Designing a minibinder against a hemerythrin domain-containing protein

The starting design is a 63-residue minibinder whose three helices lie against a mostly helical site on a hemerythrin domain-containing protein from a Myxococcales bacterium.

Target: MPHTRSSLDYSKLPEHKFVGATSQPFVGIFKTLVAEHRDLASMIKRLAAAEDAKARAEIFPKLRDQLVAHEQGEMDLLYPLLRERGLTYGLAEQHDRSARKLEVIVGCLSGYSFSNPQWSETAQTLLEVFVQHVEEEEERVFALAQEALGGECAEQVGARYRELKGQVKEWQQGERKV

Starting design: MSITLENLDDWLEEIKELLKEFREYAKKNGIKPPPKEENGFIVMIQYPDLFKKFMKKVEEKMK

The two are predicted to dock like this:
């Protein structure tokens, strides 16, 4: 299989993350979020490689909308549950700053014209911060969180997340008047 | 201005203060969903014109 050069290489992540943890596969919300990490990573790699405004304009709005829905689900549905549990409270706190970094960088890109000379440097920073965010979640947070919540709760949260994504999509398609 | 790994913490602090202003604005104007402290920025992103206005304030302060 050919390798594409990029600053995010998921082949470096374990197929399973079993160091000090169970060998259980991800289910429910965690399976969904991991799959979304792959989709988001693909878009960010393409965005970081884009050299002209047309390519950036094609990719960035889709990335922004999907990242917003992804982060909204984590902040509204997943992390509140983790904060309620002593075993996972610290994990939720450790990840807040990483998520805020992503939000700030996406915000800066949203404010740039697609021909802004700072675009490439900022997009590369987004990729670097996104890799760190995903590694923290997939290598540490999600395995422990799924153990703490249990499979049934993970499935229920996943169902609520699917509903939330539908609601967010309606807001994004309806255009705000403010 | 370009955001980098080296100046990212400074951006986070300036954004934090702006989000306080945004939350008050959102309450007065009935913006939905209502912003929380932890998601105020991501809510603001869903309002492109408003977001662009507030980000100009951040960029001016970071000069």
């Amino acid at each position: 299989m050919p390798h594409t050069r990029s600053s995010l290489d998921y082949s470096k992540l374990p197929e399973h993350k079993f160091v000090g943890a169970t060998s259980q596969p991800f289910v429910g919300i965690f399976k969904t979020l991991v799959a979304e990490h792959r989709d988001l990573a693909s878009m960010i790699k393409r965005l970081a490689a884009a050299e002209d405004a047309k390519a950036r304009a094609e990719i960035f709005p889709k990335l922004r909308d999907q990242l917003v829905a992804h982060e909204q689900g984590e902040m509204d549905l997943l992390y509140p549950l983790l904060r309620e549990r002593g075993l996972t409270y610290g994990l939720a706190e450790q990840h807040d700053r990483s998520a805020r970094k992503l939000e700030v960088i996406v915000g800066c890109l949203s404010g740039y014209s697609f021909s802004n000379p700072q675009w490439s440097e900022t997009a590369q920073t987004l990729l670097e911060v996104f890799v760190q965010h995903v590694e923290e979640e997939e290598e540490r947070v999600f395995a422990l969180a799924q153990e703490a919540l249990g499979g049934e709760c993970a499935e229920q949260v996943g169902a609520r997340y699917r509903e939330l994504k539908g609601q967010v999509k309606e807001w994004q398609q309806g255009e705000r008047k403010v | 201005m370009s955001i980098t790994l080296e100046n990212l913490d400074d951006w986070l602090e300036e954004i934090k203060e702006l989000l306080k202003e945004f939350r008050e604005y959102a309450k007065k104007n009935g913006i939905k969903p209502p912003p929380k402290e932890e998601n105020g920025f991501i809510v603001m992103i869903q309002y492109p014109d408003l977001f662009k206005k507030f980000m100009k304030k951040v960029e001016e302060k970071m000069k």

The binder's I3, L8, W11, L12 and I15 cover the target helix running from R100 to C108. From the binder's second helix, F41 rests on the target's E103, V104 and G107, while I42, I45 and Q46 gather around the target's V68. All structures and binding changes here are computed, and none has been checked by measurement. Each step edits the parent, the best binder so far.

What does S2I+D9A do near the binder's N-terminus? Prediction: the modelled interface deteriorates. In the parent, S2 hydrogen-bonds to the target's E121 and D9 only grazes the target's K101. Isoleucine cannot make that bond and alanine removes a charge, but the variant has no reliable placement, so the cause stays open.

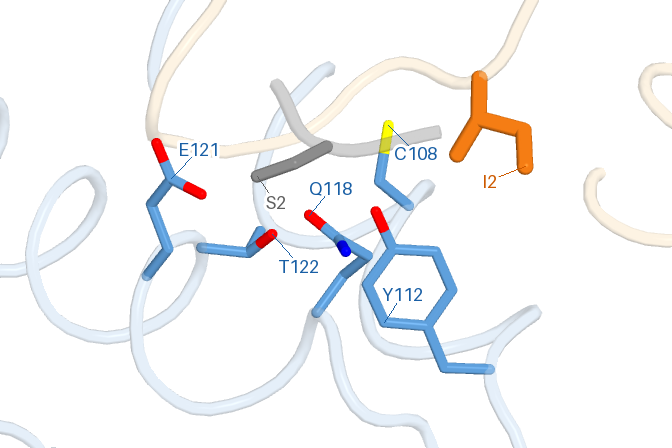
S2I, laid onto the parent's pose near the target's Q118 and E121, with the old side chain gray, the new one orange and target residues blue. Dashes in these pictures mark polar contacts in a single prediction; the text follows the consensus of the predictions, so the two can differ.

How does Y25M+P33L fare? Prediction: binding is essentially unchanged, and the parent stays. Y25 in the first helix touches the target's V178, and P33 in the following loop touches the target's W171. Neither replacement keeps a steady contact, which suggests that these peripheral contacts contribute little.

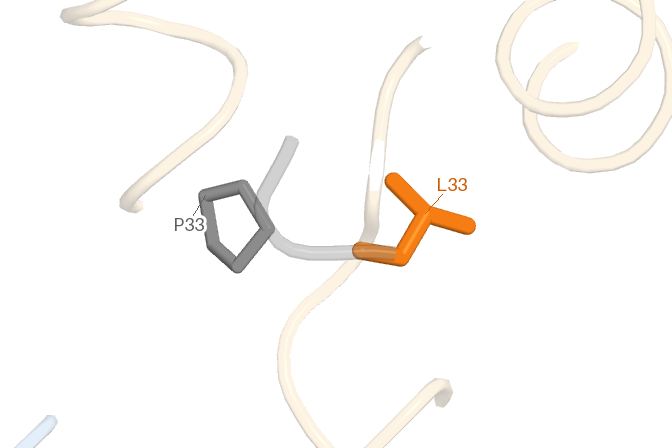
P33L, with the old binder laid onto the new pose and no target residue near enough to draw.

What follows from L5R+Y25W+I42V? Prediction: the set weakens binding. The parent's L5 lies against the target's T125 and E128, Y25 against V178, and I42 against V68, E71 and E103. With a new charge, a larger ring and a shorter side chain arriving together, and no dependable pose, no single edit can be blamed.

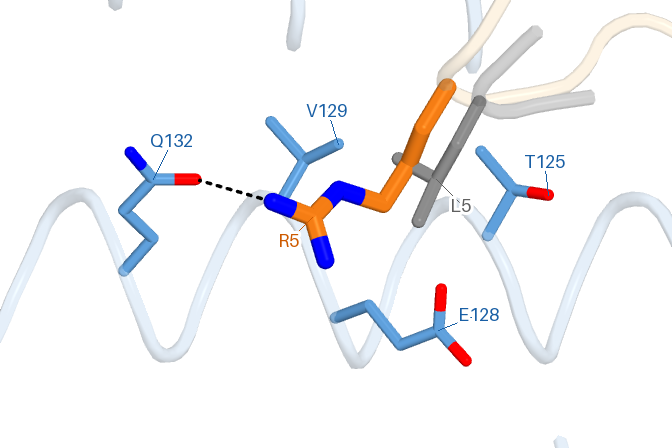
L5R beside the target's T125, E128, V129 and Q132.

What about M1V+L8Q+K52R? Prediction: binding diminishes. The binder's M1 and K52 are marginal to the interface, whereas L8 in the first helix leans on the target's K101. A polar glutamine may suit lysine's hydrocarbon stem less well, though the variant cannot be placed with enough certainty to tell.

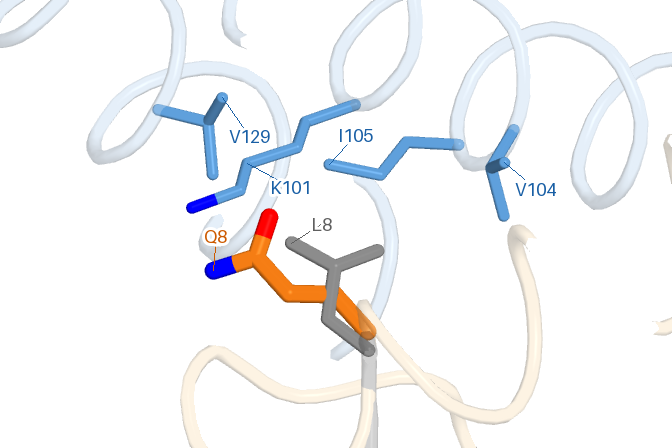
L8Q among the target's K101, V104, I105 and V129.

How does the second helix take Q46K? Prediction: this single edit weakens binding. Q46 sits against the target's V68, and the lysine variant finds no trustworthy pose. A positive charge may be unwelcome beside that nonpolar side chain.

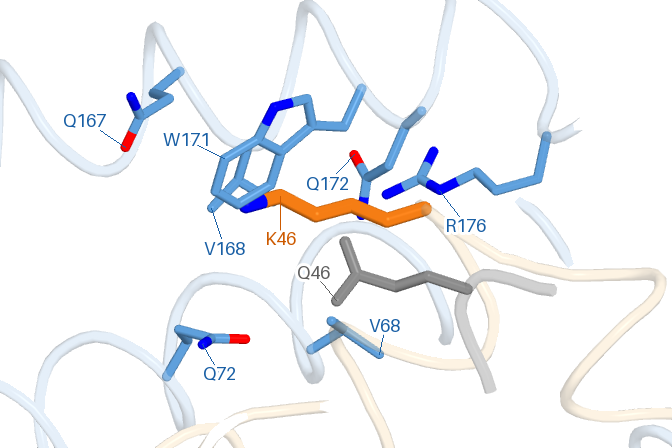
Q46K, laid onto the parent's pose near the target's V68, Q72 and W171.

Where does L5K+P33S+I45L lead? Prediction: the modelled interface gets worse. These edits alter the binder's contacts with the target's T125 and E128, W171, and V68, respectively. The variant's position is too uncertain for its contacts to explain the loss.

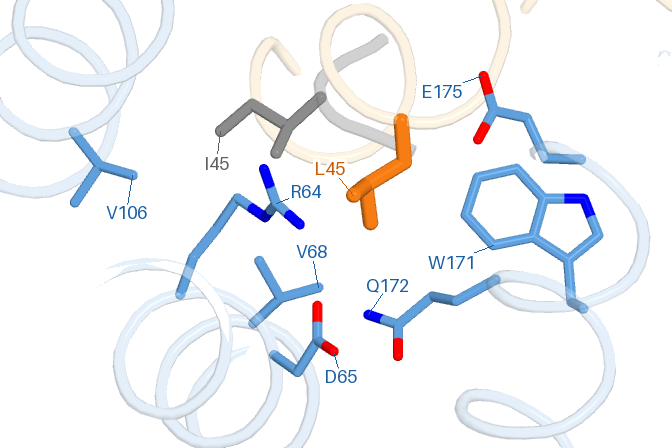
I45L near the target's R64, D65, V68 and W171.

What happens with L12V+F41W+I42V? Prediction: the trio strengthens binding and becomes the parent. The binder's V12 keeps leucine's contacts with the target's R100, K101 and V104. Where F41 lay over the target's E103, V104 and G107, W41 reaches between two target helices, meeting L67, V68 and E71 on one and L102, E103 and V106 on the other. The binder's V42 leaves the area that I42 covered and meets the target's W171. A broad indole filling a largely nonpolar groove is a plausible source of the gain, but no variant isolates it.

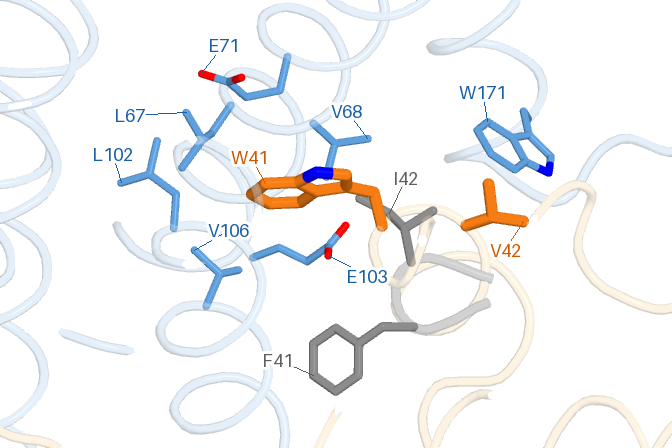
F41W+I42V, with the old binder laid onto the new pose, near the target's L67, V68, E71, L102, E103, V106 and W171.

What does I15Y do in the first helix? Prediction: it boosts binding greatly and is carried forward. Isoleucine touches only the target's V104. Tyrosine keeps that contact, extends across the target's R100 and E103, and hydrogen-bonds to E103. A ring with a polar tip seems well matched to a patch where a nonpolar residue borders charged ones.

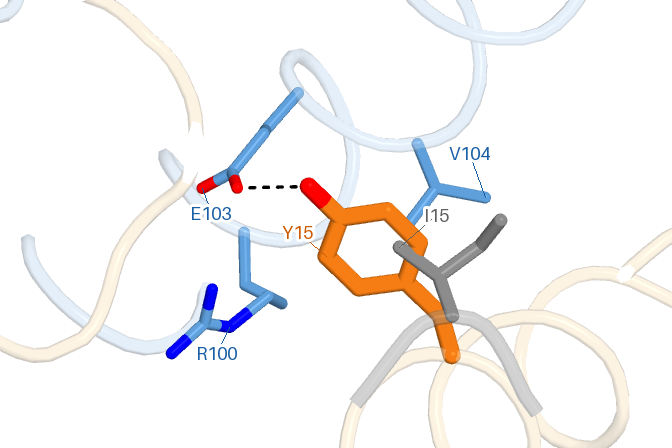
I15Y against the target's R100, E103 and V104.

How does the loop before the second helix respond to N39P? Prediction: the modelled interface deteriorates. Both asparagine and proline only brush the target, but the neighbouring binder residue E38 loses its backbone hydrogen bond to the target's R100. Proline probably constrains the loop into a less suitable shape.

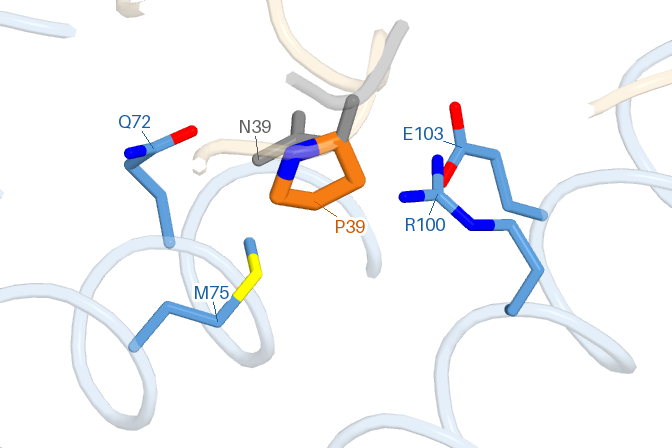
N39P near the target's Q72, M75, R100 and E103.

What comes of K32Y, earlier in that loop? Prediction: binding holds about level, so the edit is not kept. Lysine just skims the target's R176, and tyrosine finds no lasting partner. The position appears too remote for a ring to help.

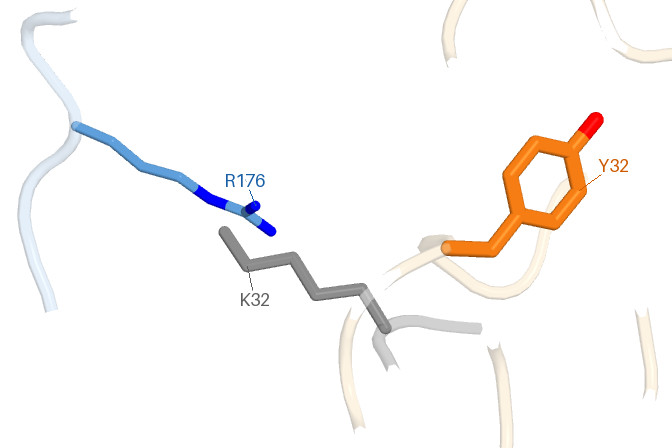
K32Y near the target's R176.

And S2A on its own? Prediction: there is no appreciable change in binding, and the parent stands. Alanine gives up serine's hydrogen bond to the target's E121 but still rests against the target's Q118 and E121. That bond looks dispensable, so its loss alone is unlikely to explain the S2I+D9A result.

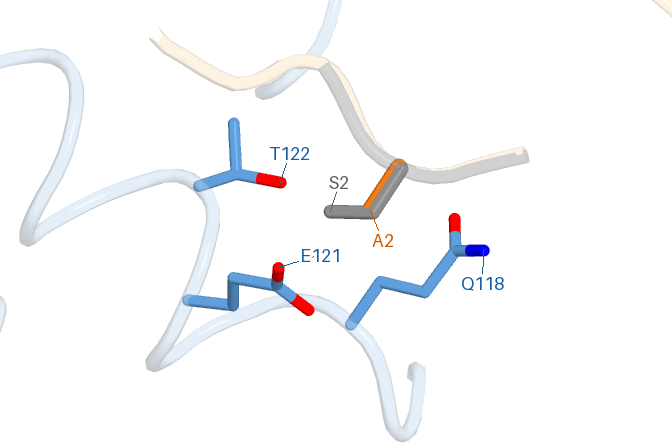
S2A beside the target's Q118, E121 and T122.

What is the effect of L5V+W11K? Prediction: the pair diminishes binding. The binder's V5 hardly reaches the target's E128, which leucine contacts. W11 covers the target's V104 and C108, whereas K11 only grazes V104, and the binder's Y15 also loses its hydrogen bond to the target's E103. Replacing a broad ring with a flexible charge over nonpolar surface is the likelier cause, although the edits are not separated.

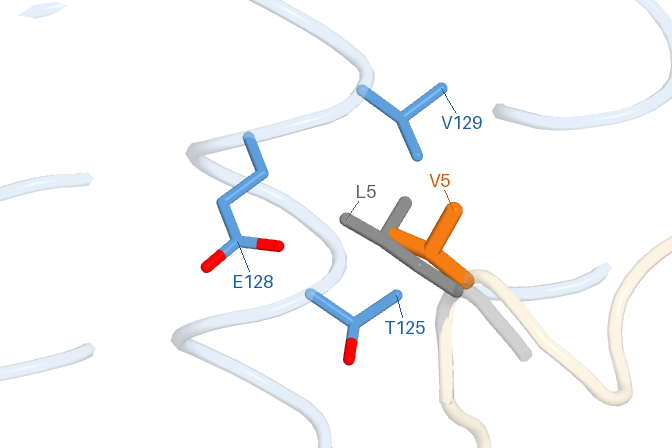
L5V near the target's T125, E128 and V129.

How does Y15W+V42E+I45V compare? Prediction: the modelled interface is about as good as the parent's, and the edits are set aside. The binder's W15 still hydrogen-bonds to the target's E103 and covers V104, trading R100 for G107. Its E42 loses the target's W171, while V45 keeps V68 and W171 but loses R64. Either aromatic donor may serve at position 15, though gains and losses could be cancelling.

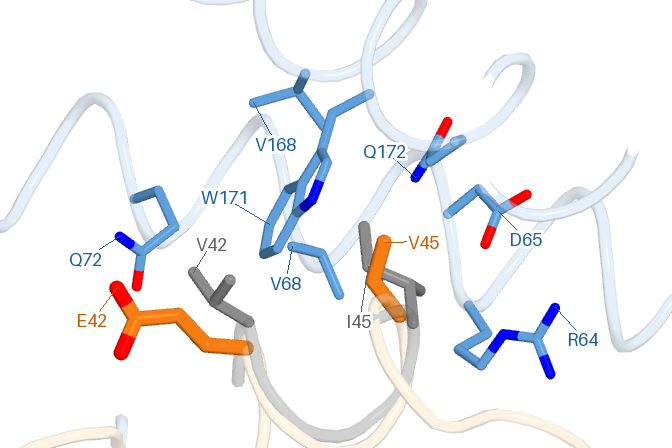
I45V and V42E near the target's R64, V68, Q72 and W171.

What does L8F bring to the first helix? Prediction: it weakens binding. Phenylalanine retains leucine's contacts with the target's K101 and I105 and adds V129. Yet the binder's I3, L5 and V12 lose contact with the target's T122, E128 and K101, respectively. The larger ring may be nudging its neighbours away.

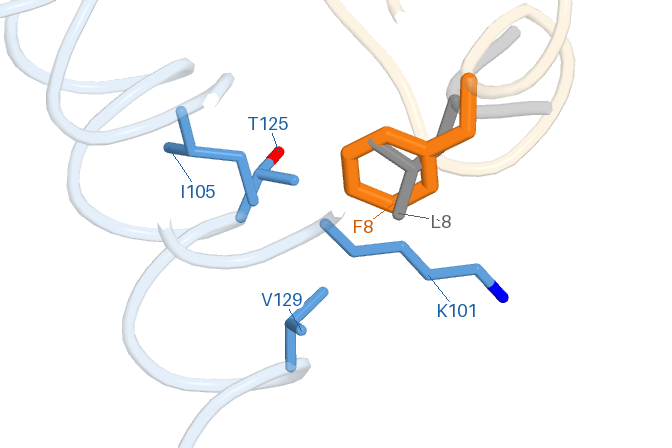
L8F among the target's K101, I105, T125 and V129.

What results from K36S+E59I? Prediction: the modelled interface improves, making this the new parent. Binder loop position 36 has no stable target contact before or after. In the third helix, E59 only skims the target's C108 and Y112, while I59 settles against C108, G111 and Y112. Exchanging a charge for a hydrophobic side chain on this uncharged patch plausibly helps, though K36S could contribute indirectly.

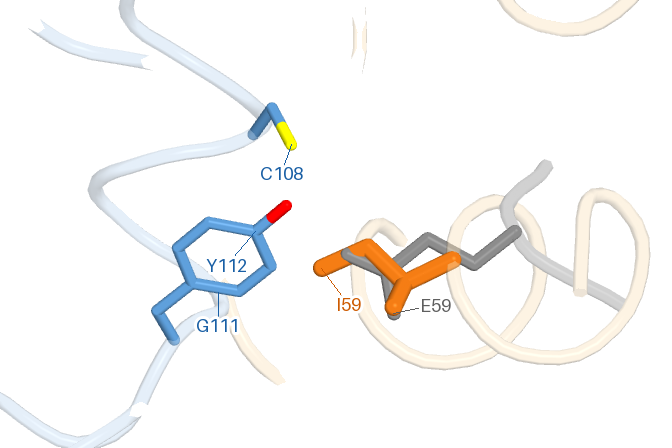
E59I beside the target's C108, G111 and Y112.

How does the third helix take M55I+K56N? Prediction: binding stays much the same, as does the parent. M55 spans the target's G107 and C108, but I55 touches only G107. N56 adds a hydrogen bond to the backbone of the target's G111, which lysine scarcely reaches. A loss and a gain might offset each other, or both might be minor.

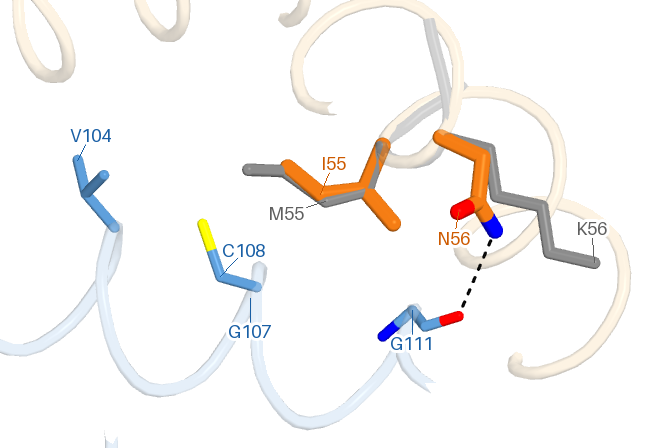
M55I+K56N near the target's V104, G107, C108 and G111.

What does K56N do alone? Prediction: it makes no real difference to binding and is not adopted. The hydrogen bond to the target's G111 forms again, perhaps merely replacing one with water. This suggests that M55I is also close to neutral.

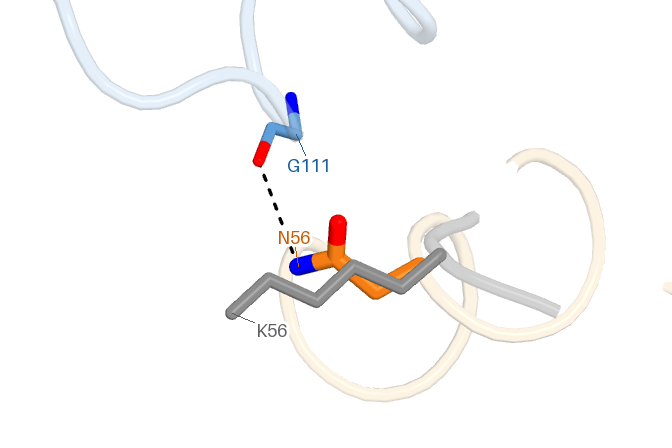
K56N beside the target's G111.

Where does G40E+Q46Y+I59Y leave the design? Prediction: binding weakens sharply, and the parent is retained. The binder's G40 hydrogen-bonds through its backbone to the target's E103. E40 instead forms a salt bridge with the target's R100, but brings its negative charge close to E103, and the binder's E38 loses its backbone bond to R100. Y46 touches the target's W171 as glutamine does, while Y59 keeps the target's Y112 but loses C108 and G111. Charge repulsion, a disturbed loop and a poorer fit at position 59 could all contribute.

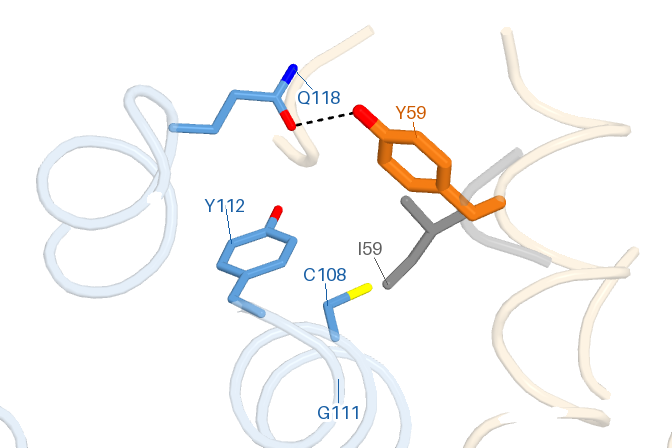
I59Y near the target's C108, G111, Y112 and Q118.

The best design overall carries L12V+I15Y+K36S+F41W+I42V+E59I. It is predicted to bind far more strongly than the starting design, and its interface is modelled with confidence.

Final design: MSITLENLDDWVEEYKELLKEFREYAKKNGIKPPPSEENGWVVMIQYPDLFKKFMKKVIEKMK

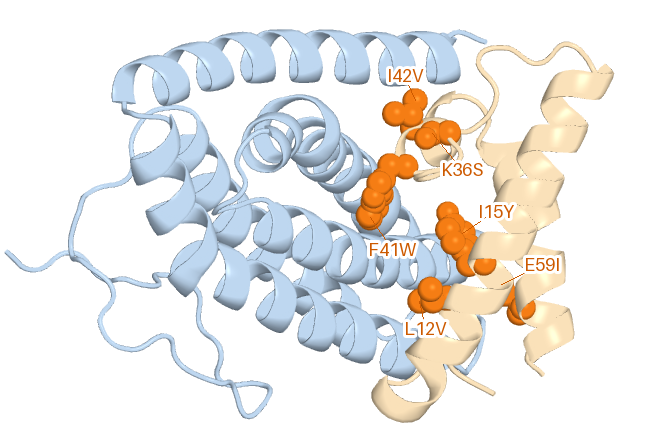
The whole final complex, with the target pale blue, the binder pale orange and side chains that differ from the start as orange spheres.

What does this target want from a binder? The predictions favor covering its R100 to C108 helix and the groove alongside. The clearest preference is at binder position 15, for an aromatic side chain that covers the target's V104 and hydrogen-bonds to E103. With less certainty, because the edits come in groups, they favor tryptophan at 41 between the target's V68 and V106, tryptophan at 11 over V104 and C108, and a compact hydrophobic residue at 59 against C108, G111 and Y112. Leucine suits binder position 8, valine serves at 12, and aliphatic residues at 42 and 45 meet the target's W171.

The predictions also favor preserving the binder loop from 38 to 40, whose backbone bonds to the target's R100 and E103. They argue against proline at binder position 39, phenylalanine at 8 and, at least in the starting design, lysine at 46. Glutamate at 40 and lysine at 11 are suspect as well. Peripheral hydrogen bonds from binder positions 2 and 56 make little difference to predicted binding.